Scientist: The target is a DsbA family protein from an unclassified Streptomyces: MDLPPPPAGRRAVLDVWCELQCPDCRTAFADLQALRERYGDALDIQLRHFPLEKHKHALAAAQAYEEAYAQGRGWEYAEAVLAQAEELAVAGEPLLIDIARELGLDAEEFDTALIDGRHLLVVDSDQAEGKAIGVTGTPTYVIAGQRLDGGRSQDGLRARIESLTDELLA

The starting design is a 63-residue minibinder: MPKLTEREAREFARVLLERLIERLESAVRTAPDPEEALDWAATFIEIYARALRYLLAVYRRSQ

Predicted structure:
Amino acid sequence: MDLPPPPAGRRAVLDVWCELQCPDCRTAFADLQALRERYGDALDIQLRHFPLEKHKHALAAAQAYEEAYAQGRGWEYAEAVLAQAEELAVAGEPLLIDIARELGLDAEEFDTALIDGRHLLVVDSDQAEGKAIGVTGTPTYVIAGQRLDGGRSQDGLRARIESLTDELLA
Amino acid sequence: MPKLTEREAREFARVLLERLIERLESAVRTAPDPEEALDWAATFIEIYARALRYLLAVYRRSQ
């Protein structure tokens, strides 16, 4: 029996429950970008949805992200929406469509996806899973089976995520 | 389009309906005034009705 060669590298998964009107999630995305740059393909950062009840457009923004992700520009879309979270609170869905257009996404398909509910199940399933593991606010991180609560100063949190990542990749 | 079994379709419908109920209750509780509460509630009902029709269409294609 021939054993397969060992994999070229190890991978770790970081789940991040986020909401796209949340100011703390905007702050967190700078750290997530730094983690992406440091670990490359070795760290898989997965955005999980947790639309906060107090944010009128959070559910629409989560669905918009899923369409942008389906079109290959999820990360760029999330960054753009978070950068305009205050404007989103006022403008709603028209801003979500404008951002998609500025990023070169298929705006007609994007508009349809916000209306026809195709992404709602993913968003609601993410939120249900978050609630089941004790997520009560955003951002919340899960890596190596540990839940790390964000939403205040990010001091030390990135270092903790890096330490856990390094342990998984060892 | 992913294919759905009957069990999956029922489970996904339960997830959507449970979340809808929670969003309706939250809209009444947290909206700034009664006009906004009604607007939010109506909007959620419309979105979820469409999502359930989408789920139904996927299920029908899976049969």
């Amino acid at each position: 029996m021939d054993l397969p060669p060992p994999p070229a590298g190890r991978r770790a998964v970081l789940d991040v429950w986020c909401e796209l009107q949340c100011p703390d999630c905007r702050t967190a995305f700078a750290d997530l970008q730094a983690l992406r740059e440091r670990y490359g393909d070795a760290l898989d950062i997965q955005l999980r949805h947790f639309p906060l009840e107090k944010h009128k457009h959070a559910l629409a923004a989560a669905q918009a992200y899923e369409e942008a992700y389906a079109q290959g520009r999820g990360w760029e879309y999330a960054e753009a929406v978070l950068a305009q979270a205050e404007e989103l609170a006022v403008a709603g869905e028209p801003l979500l469509i404008d951002i998609a257009r500025e990023l070169g996404l298929d705006a007609e398909e994007f508009d349809t996806a916000l209306i026809d509910g195709r992404h709602l199940l993913v968003v609601d399933s993410d939120q249900a899973e978050g609630k089941a593991i004790g997520v009560t606010g955003t951002p919340t991180y899960v890596i190596a089976g540990q839940r790390l609560d964000g939403g205040r100063s990010q001091d030390g949190l990135r270092a903790r995520i890096e330490s856990l990542t390094d342990e998984l990749l060892a | 389009m992913p294919k759905l079994t009957e069990r999956e379709a029922r489970e996904f419908a339960r997830v959507l309906l449970e979340r809808l109920i929670e969003r309706l209750e939250s809209a009444v509780r947290t909206a700034p005034d009664p006009e906004e509460a009604l607007d939010w509630a109506a909007t959620f009902i419309e979105i979820y009705a469409r999502a359930l029709r989408y789920l139904l269409a996927v299920y029908r294609r899976s049969q």

Where does it sit?

Colleague: Its two helices cover target L59, L120, L121 and D124, with target E53, K56 and K131 around that patch. The structures and binding outcomes are all computational estimates, and none has been measured.

Scientist: What does E22→S do?

Colleague: Binder E22, in helix 1, forms a salt bridge with target K131. The mutation is expected to reduce affinity. Serine only grazes the lysine, so the lost charge pairing is the likely cost.

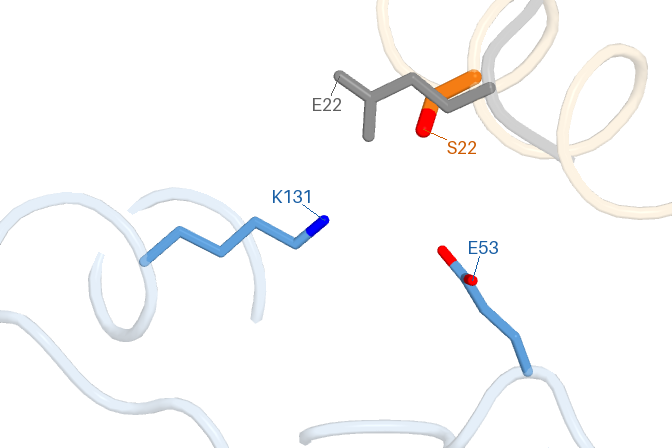
E22→S near target E53 and K131, with the old side chain gray, the new one orange and target residues blue. These views use one predicted model apiece and draw its polar contacts as dashes; a bond that most other predictions lack is treated as absent in the text.

Scientist: And T43→M, in helix 2?

Colleague: Binder T43 has no steady contact with the target. Predicted affinity is about unchanged, so the parent sequence, our best design so far, stays. Methionine brushes target K56, apparently too lightly to matter.

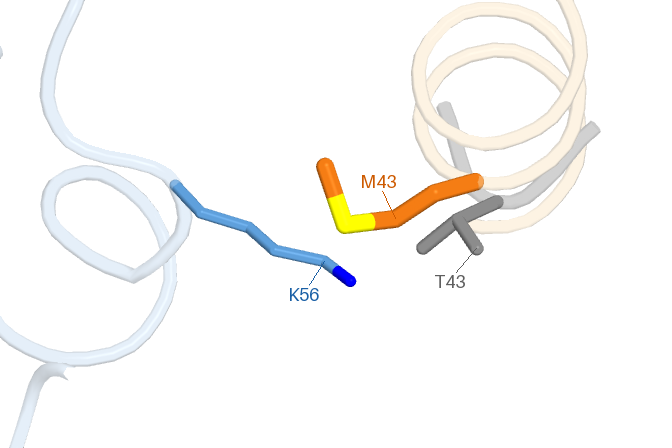
T43→M beside target K56.

Scientist: What about L16→I with R19→N?

Colleague: In helix 1, L16 rests against target L120, L121 and D124, while R19 lies on target D124, hydrogen-bonds to Q127 and sits near the like-charged K131. This mutant is expected to reduce affinity. Isoleucine retains only L121, and asparagine hydrogen-bonds to D124 but loses Q127. Either loss could be responsible.

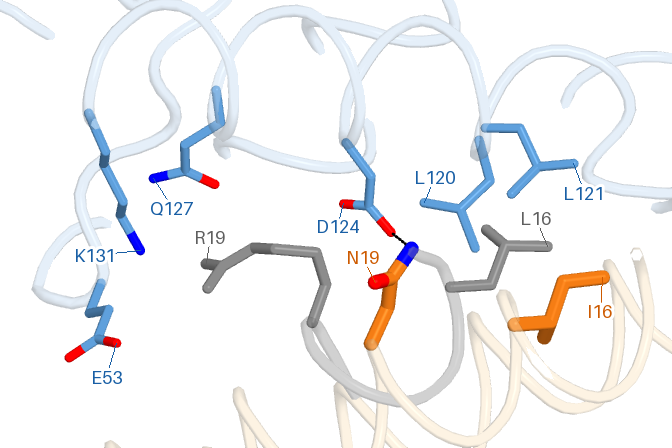
L16→I and R19→N with target L120, L121, D124 and Q127.

Scientist: How does S26→N fare?

Colleague: Binder S26, in helix 1, touches target E53 and hydrogen-bonds to it. Little change in affinity is expected. Asparagine makes the same contacts, which probably makes it an even trade.

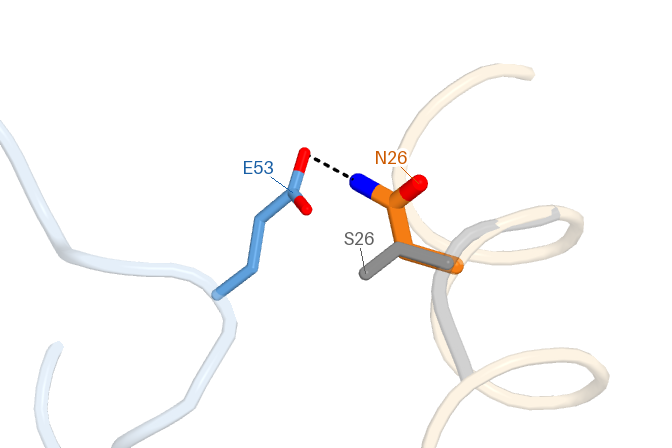
S26→N next to target E53.

Scientist: And R19→H?

Colleague: This replaces the arginine that meets target D124 and Q127, and it is expected to reduce affinity. Histidine hydrogen-bonds to target D124 and K131 and touches Q127 and A128, but binder F12 loses target L121 and binder V15 loses target D124. That lost packing may outweigh the new bonds.

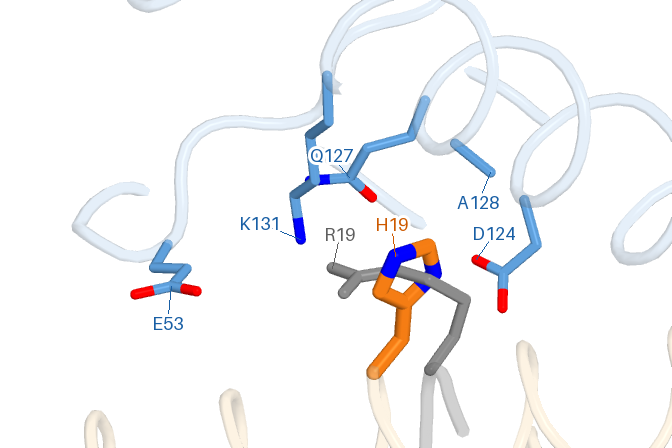
R19→H among target D124, Q127, A128 and K131.

Scientist: Suppose L16→Q comes with F44→L?

Colleague: Binder L16 covers target L120, L121 and D124, and F44, in helix 2, leans on target L59. The pair is expected to reduce affinity sharply. Glutamine holds only L121, and the new leucine scarcely reaches L59. Weaker hydrophobic packing from both helices is a plausible cause, though their shares can't be separated.

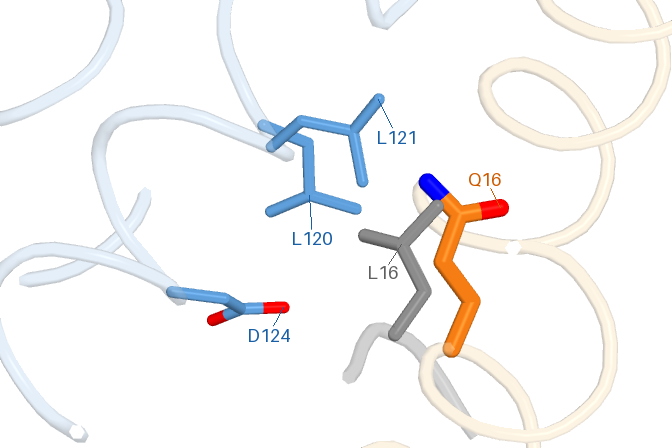
L16→Q with target L120, L121 and D124.

Scientist: What about S26→D with I47→L?

Colleague: Binder S26 hydrogen-bonds to target E53, and I47, in helix 2, skims target Q63 and L120. Affinity is expected to stay about level. Aspartate puts a negative charge near E53, while leucine settles against L120. These effects may cancel, or both may be small.

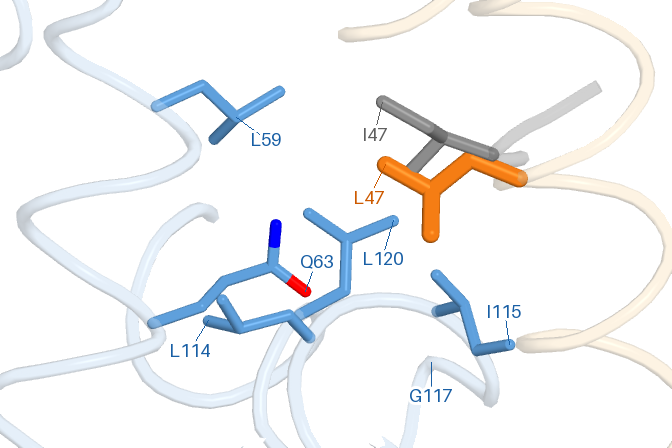
I47→L near target L59, Q63, I115 and L120.

Scientist: And Y48→F with Y54→E?

Colleague: In helix 2, Y48 contacts target L120 and D124, hydrogen-bonding to the latter, and Y54 lies against target R118. Together the mutations are expected to reduce affinity greatly. The mutant can't be placed reliably on the target, so its contacts are unknown. Phenylalanine lacks the hydroxyl for that hydrogen bond and glutamate removes an aromatic surface, and either could matter.

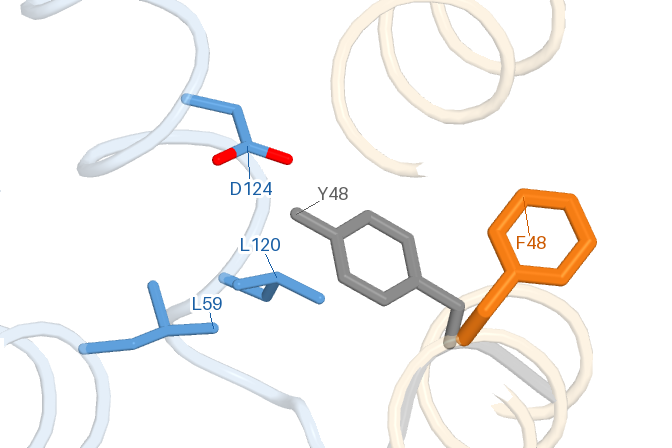
Y48→F overlaid on the parent's pose, with target L59, L120 and D124.

Scientist: What happens with V15→N and R50→I?

Colleague: Binder V15, in helix 1, touches target L121 and D124, and R50, in helix 2, touches target I115. The combination is expected to reduce affinity. Asparagine hardly meets D124, isoleucine shifts to target D116, and the salt bridge to D124 passes from binder R23 to R19. Losing hydrophobic contact at position 15 may contribute, but neither mutation is isolated.

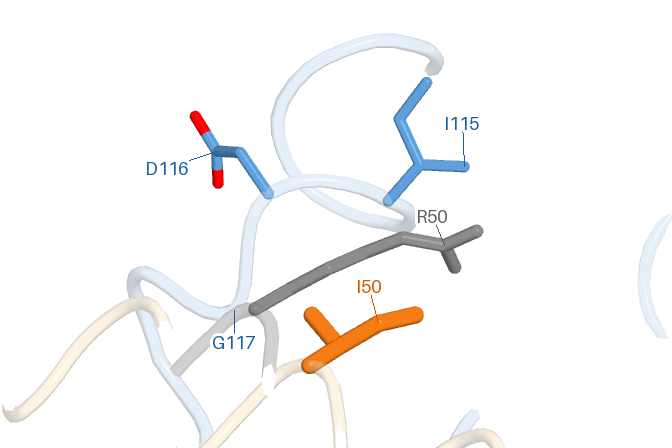
R50→I beside target I115, D116 and G117.

Scientist: How about S26→Q?

Colleague: The parent sequence still has serine bonded to target E53. Glutamine is expected to reduce affinity. It bonds to the backbone of E53, and binder V15 loses target D124. Since asparagine is tolerated here, the extra length may be the problem.

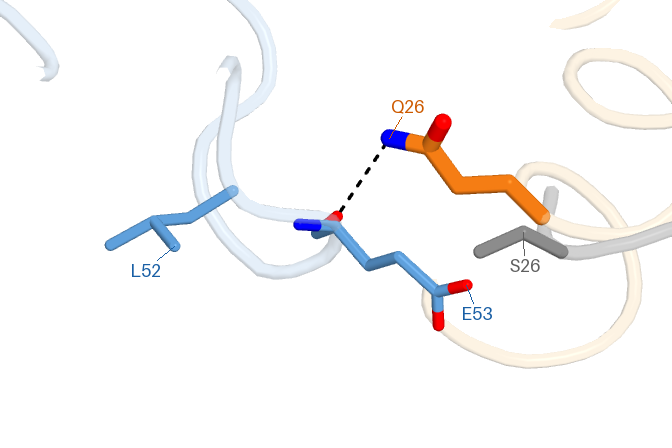
S26→Q with target L52 and E53.

Scientist: What does F12→D do?

Colleague: Binder F12, in helix 1, rests on target L121. The mutation is expected to enhance affinity, and D12 enters the parent sequence. Aspartate touches the same leucine, so the contacts don't explain the gain.

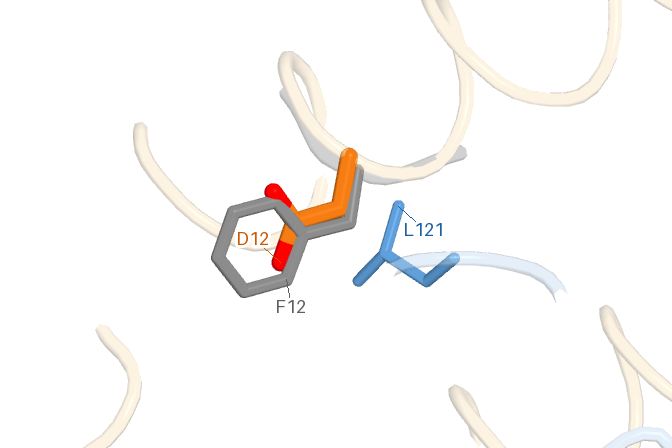
F12→D beside target L121.

Scientist: And Y48→R on that parent?

Colleague: The tyrosine lies against target L120 and D124 and hydrogen-bonds to D124. A large reduction in affinity is expected. Arginine keeps L120 and forms a salt bridge with D124, but binder R23 loses its own bridge there, and binder R19 no longer packs against target D124 or Q127. Another arginine probably competes with those already around this aspartate.

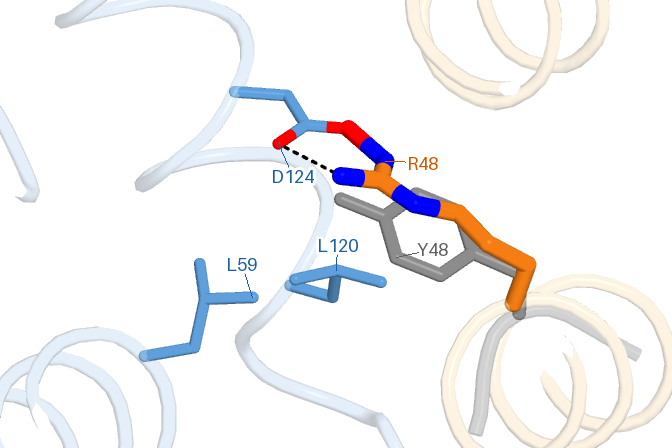
Y48→R with target L59, L120 and D124.

Scientist: What about I47→N?

Colleague: Binder I47 makes only glancing contact with target Q63 and L120. Predicted affinity holds about steady, and the parent sequence keeps isoleucine. Asparagine touches target L59 and hydrogen-bonds to Q63, perhaps offset by packing lost at binder V15, R19 and S26.

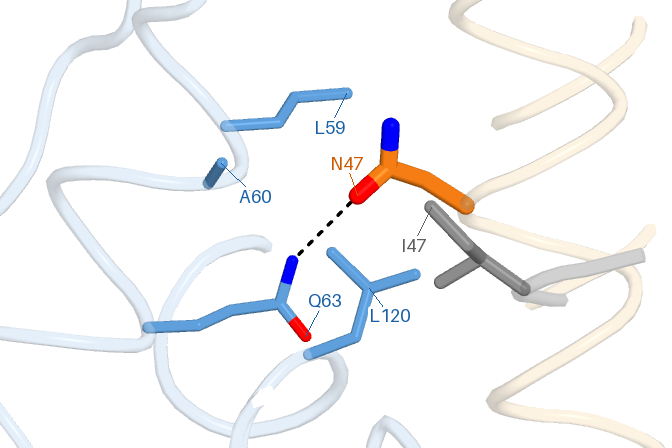
I47→N among target L59, A60, Q63 and L120.

Scientist: How does V15→F fare?

Colleague: The valine contacts target L121 and D124. Phenylalanine is expected to enhance affinity, and it joins D12 in the parent sequence. The ring keeps both contacts and extends to target S125 and A128, while binder I47 now packs against target L59 and L120. The broader packing seems to outweigh binder R19 losing its hydrogen bond to target Q127.

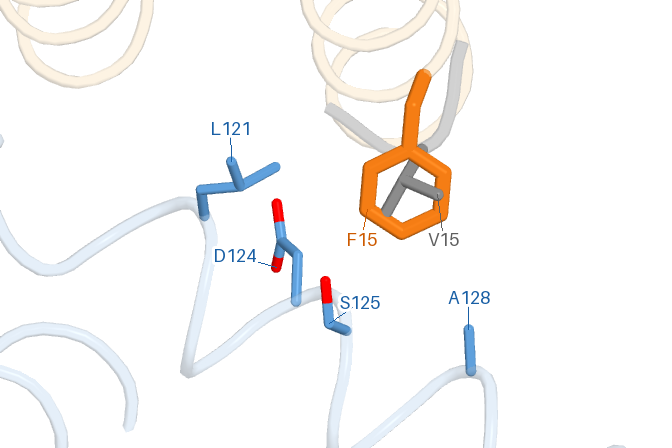
V15→F with target L121, D124, S125 and A128.

Scientist: And F15→Y?

Colleague: Binder F15 spans target L121, D124, S125 and A128. Adding the hydroxyl is expected to reduce affinity steeply, so phenylalanine stays. Tyrosine hydrogen-bonds to the backbone of D124 but loses A128. The polar tip may fit poorly there, although these modest contact changes don't fully explain so large a drop.

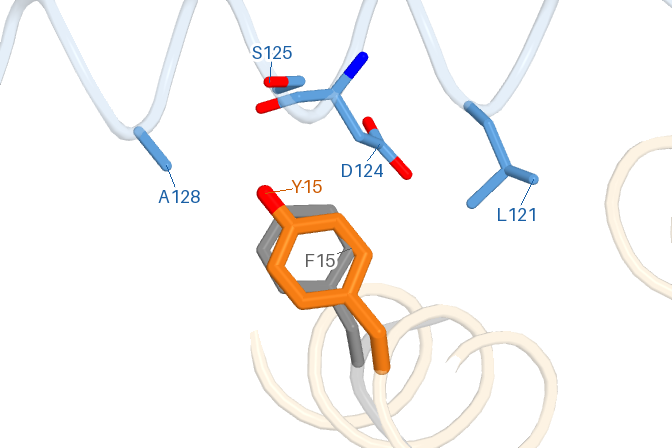
F15→Y with target L121, D124, S125 and A128.

Scientist: What about T43→M with I47→M?

Colleague: Binder T43 still lacks a steady partner, and I47 lies on target L59 and L120. This mutant is expected to enhance affinity and becomes the parent sequence. Binder M43 rests against target K56, and M47 keeps both leucines, perhaps fitting them better through its flexibility. T43→M alone is neutral on the starting sequence, but I47→M never appears alone, so the gain could need both.

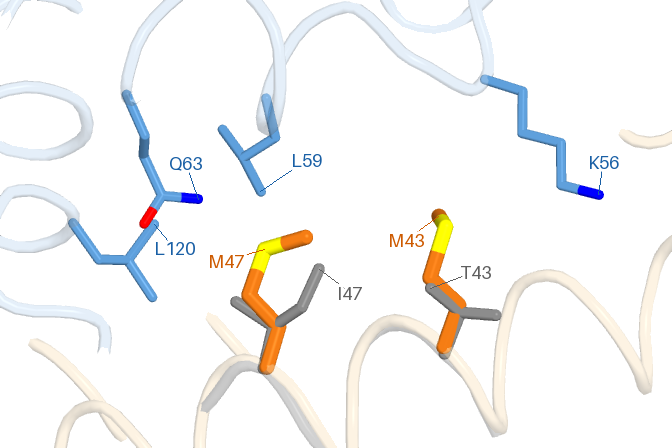
T43→M and I47→M near target K56, L59, Q63 and L120.

Scientist: Which design comes out best overall?

Colleague: The one carrying F12→D, V15→F, T43→M and I47→M, which together are expected to enhance affinity greatly over the start. Its predicted interface is confident, and its sequence is: MPKLTEREAREDARFLLERLIERLESAVRTAPDPEEALDWAAMFIEMYARALRYLLAVYRRSQ

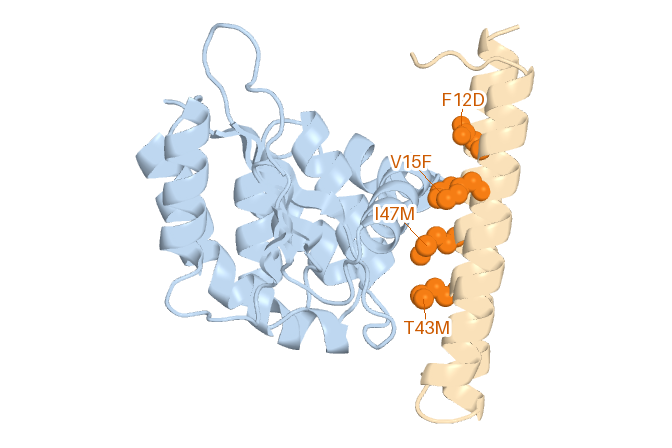
The final complex, with the target pale blue, the binder pale orange and side chains that differ from the start as orange spheres.

Scientist: So what does this target want from a binder?

Colleague: The predictions favor hydrophobic coverage of target L59, L120 and L121, extending to A128. On the binder, that means phenylalanine at 15 and the methionine pair at 43 and 47, probably with L16 and F44 retained. They also favor aspartate over phenylalanine at 12, for unclear reasons.

Among polar contacts, they favor binder Y48 and R23 meeting target D124, arginine at binder 19, and glutamate at 22 facing target K131. Binder E36 and D39 pair with target K56, though neither is varied, and binder position 26 suits a short polar side chain.

The binder residues to avoid, by these predictions, are tyrosine at 15, histidine at 19, serine at 22, glutamine at 26 and arginine at 48. A new hydrogen bond or salt bridge to target D124 doesn't appear to pay when it displaces the contacts around it.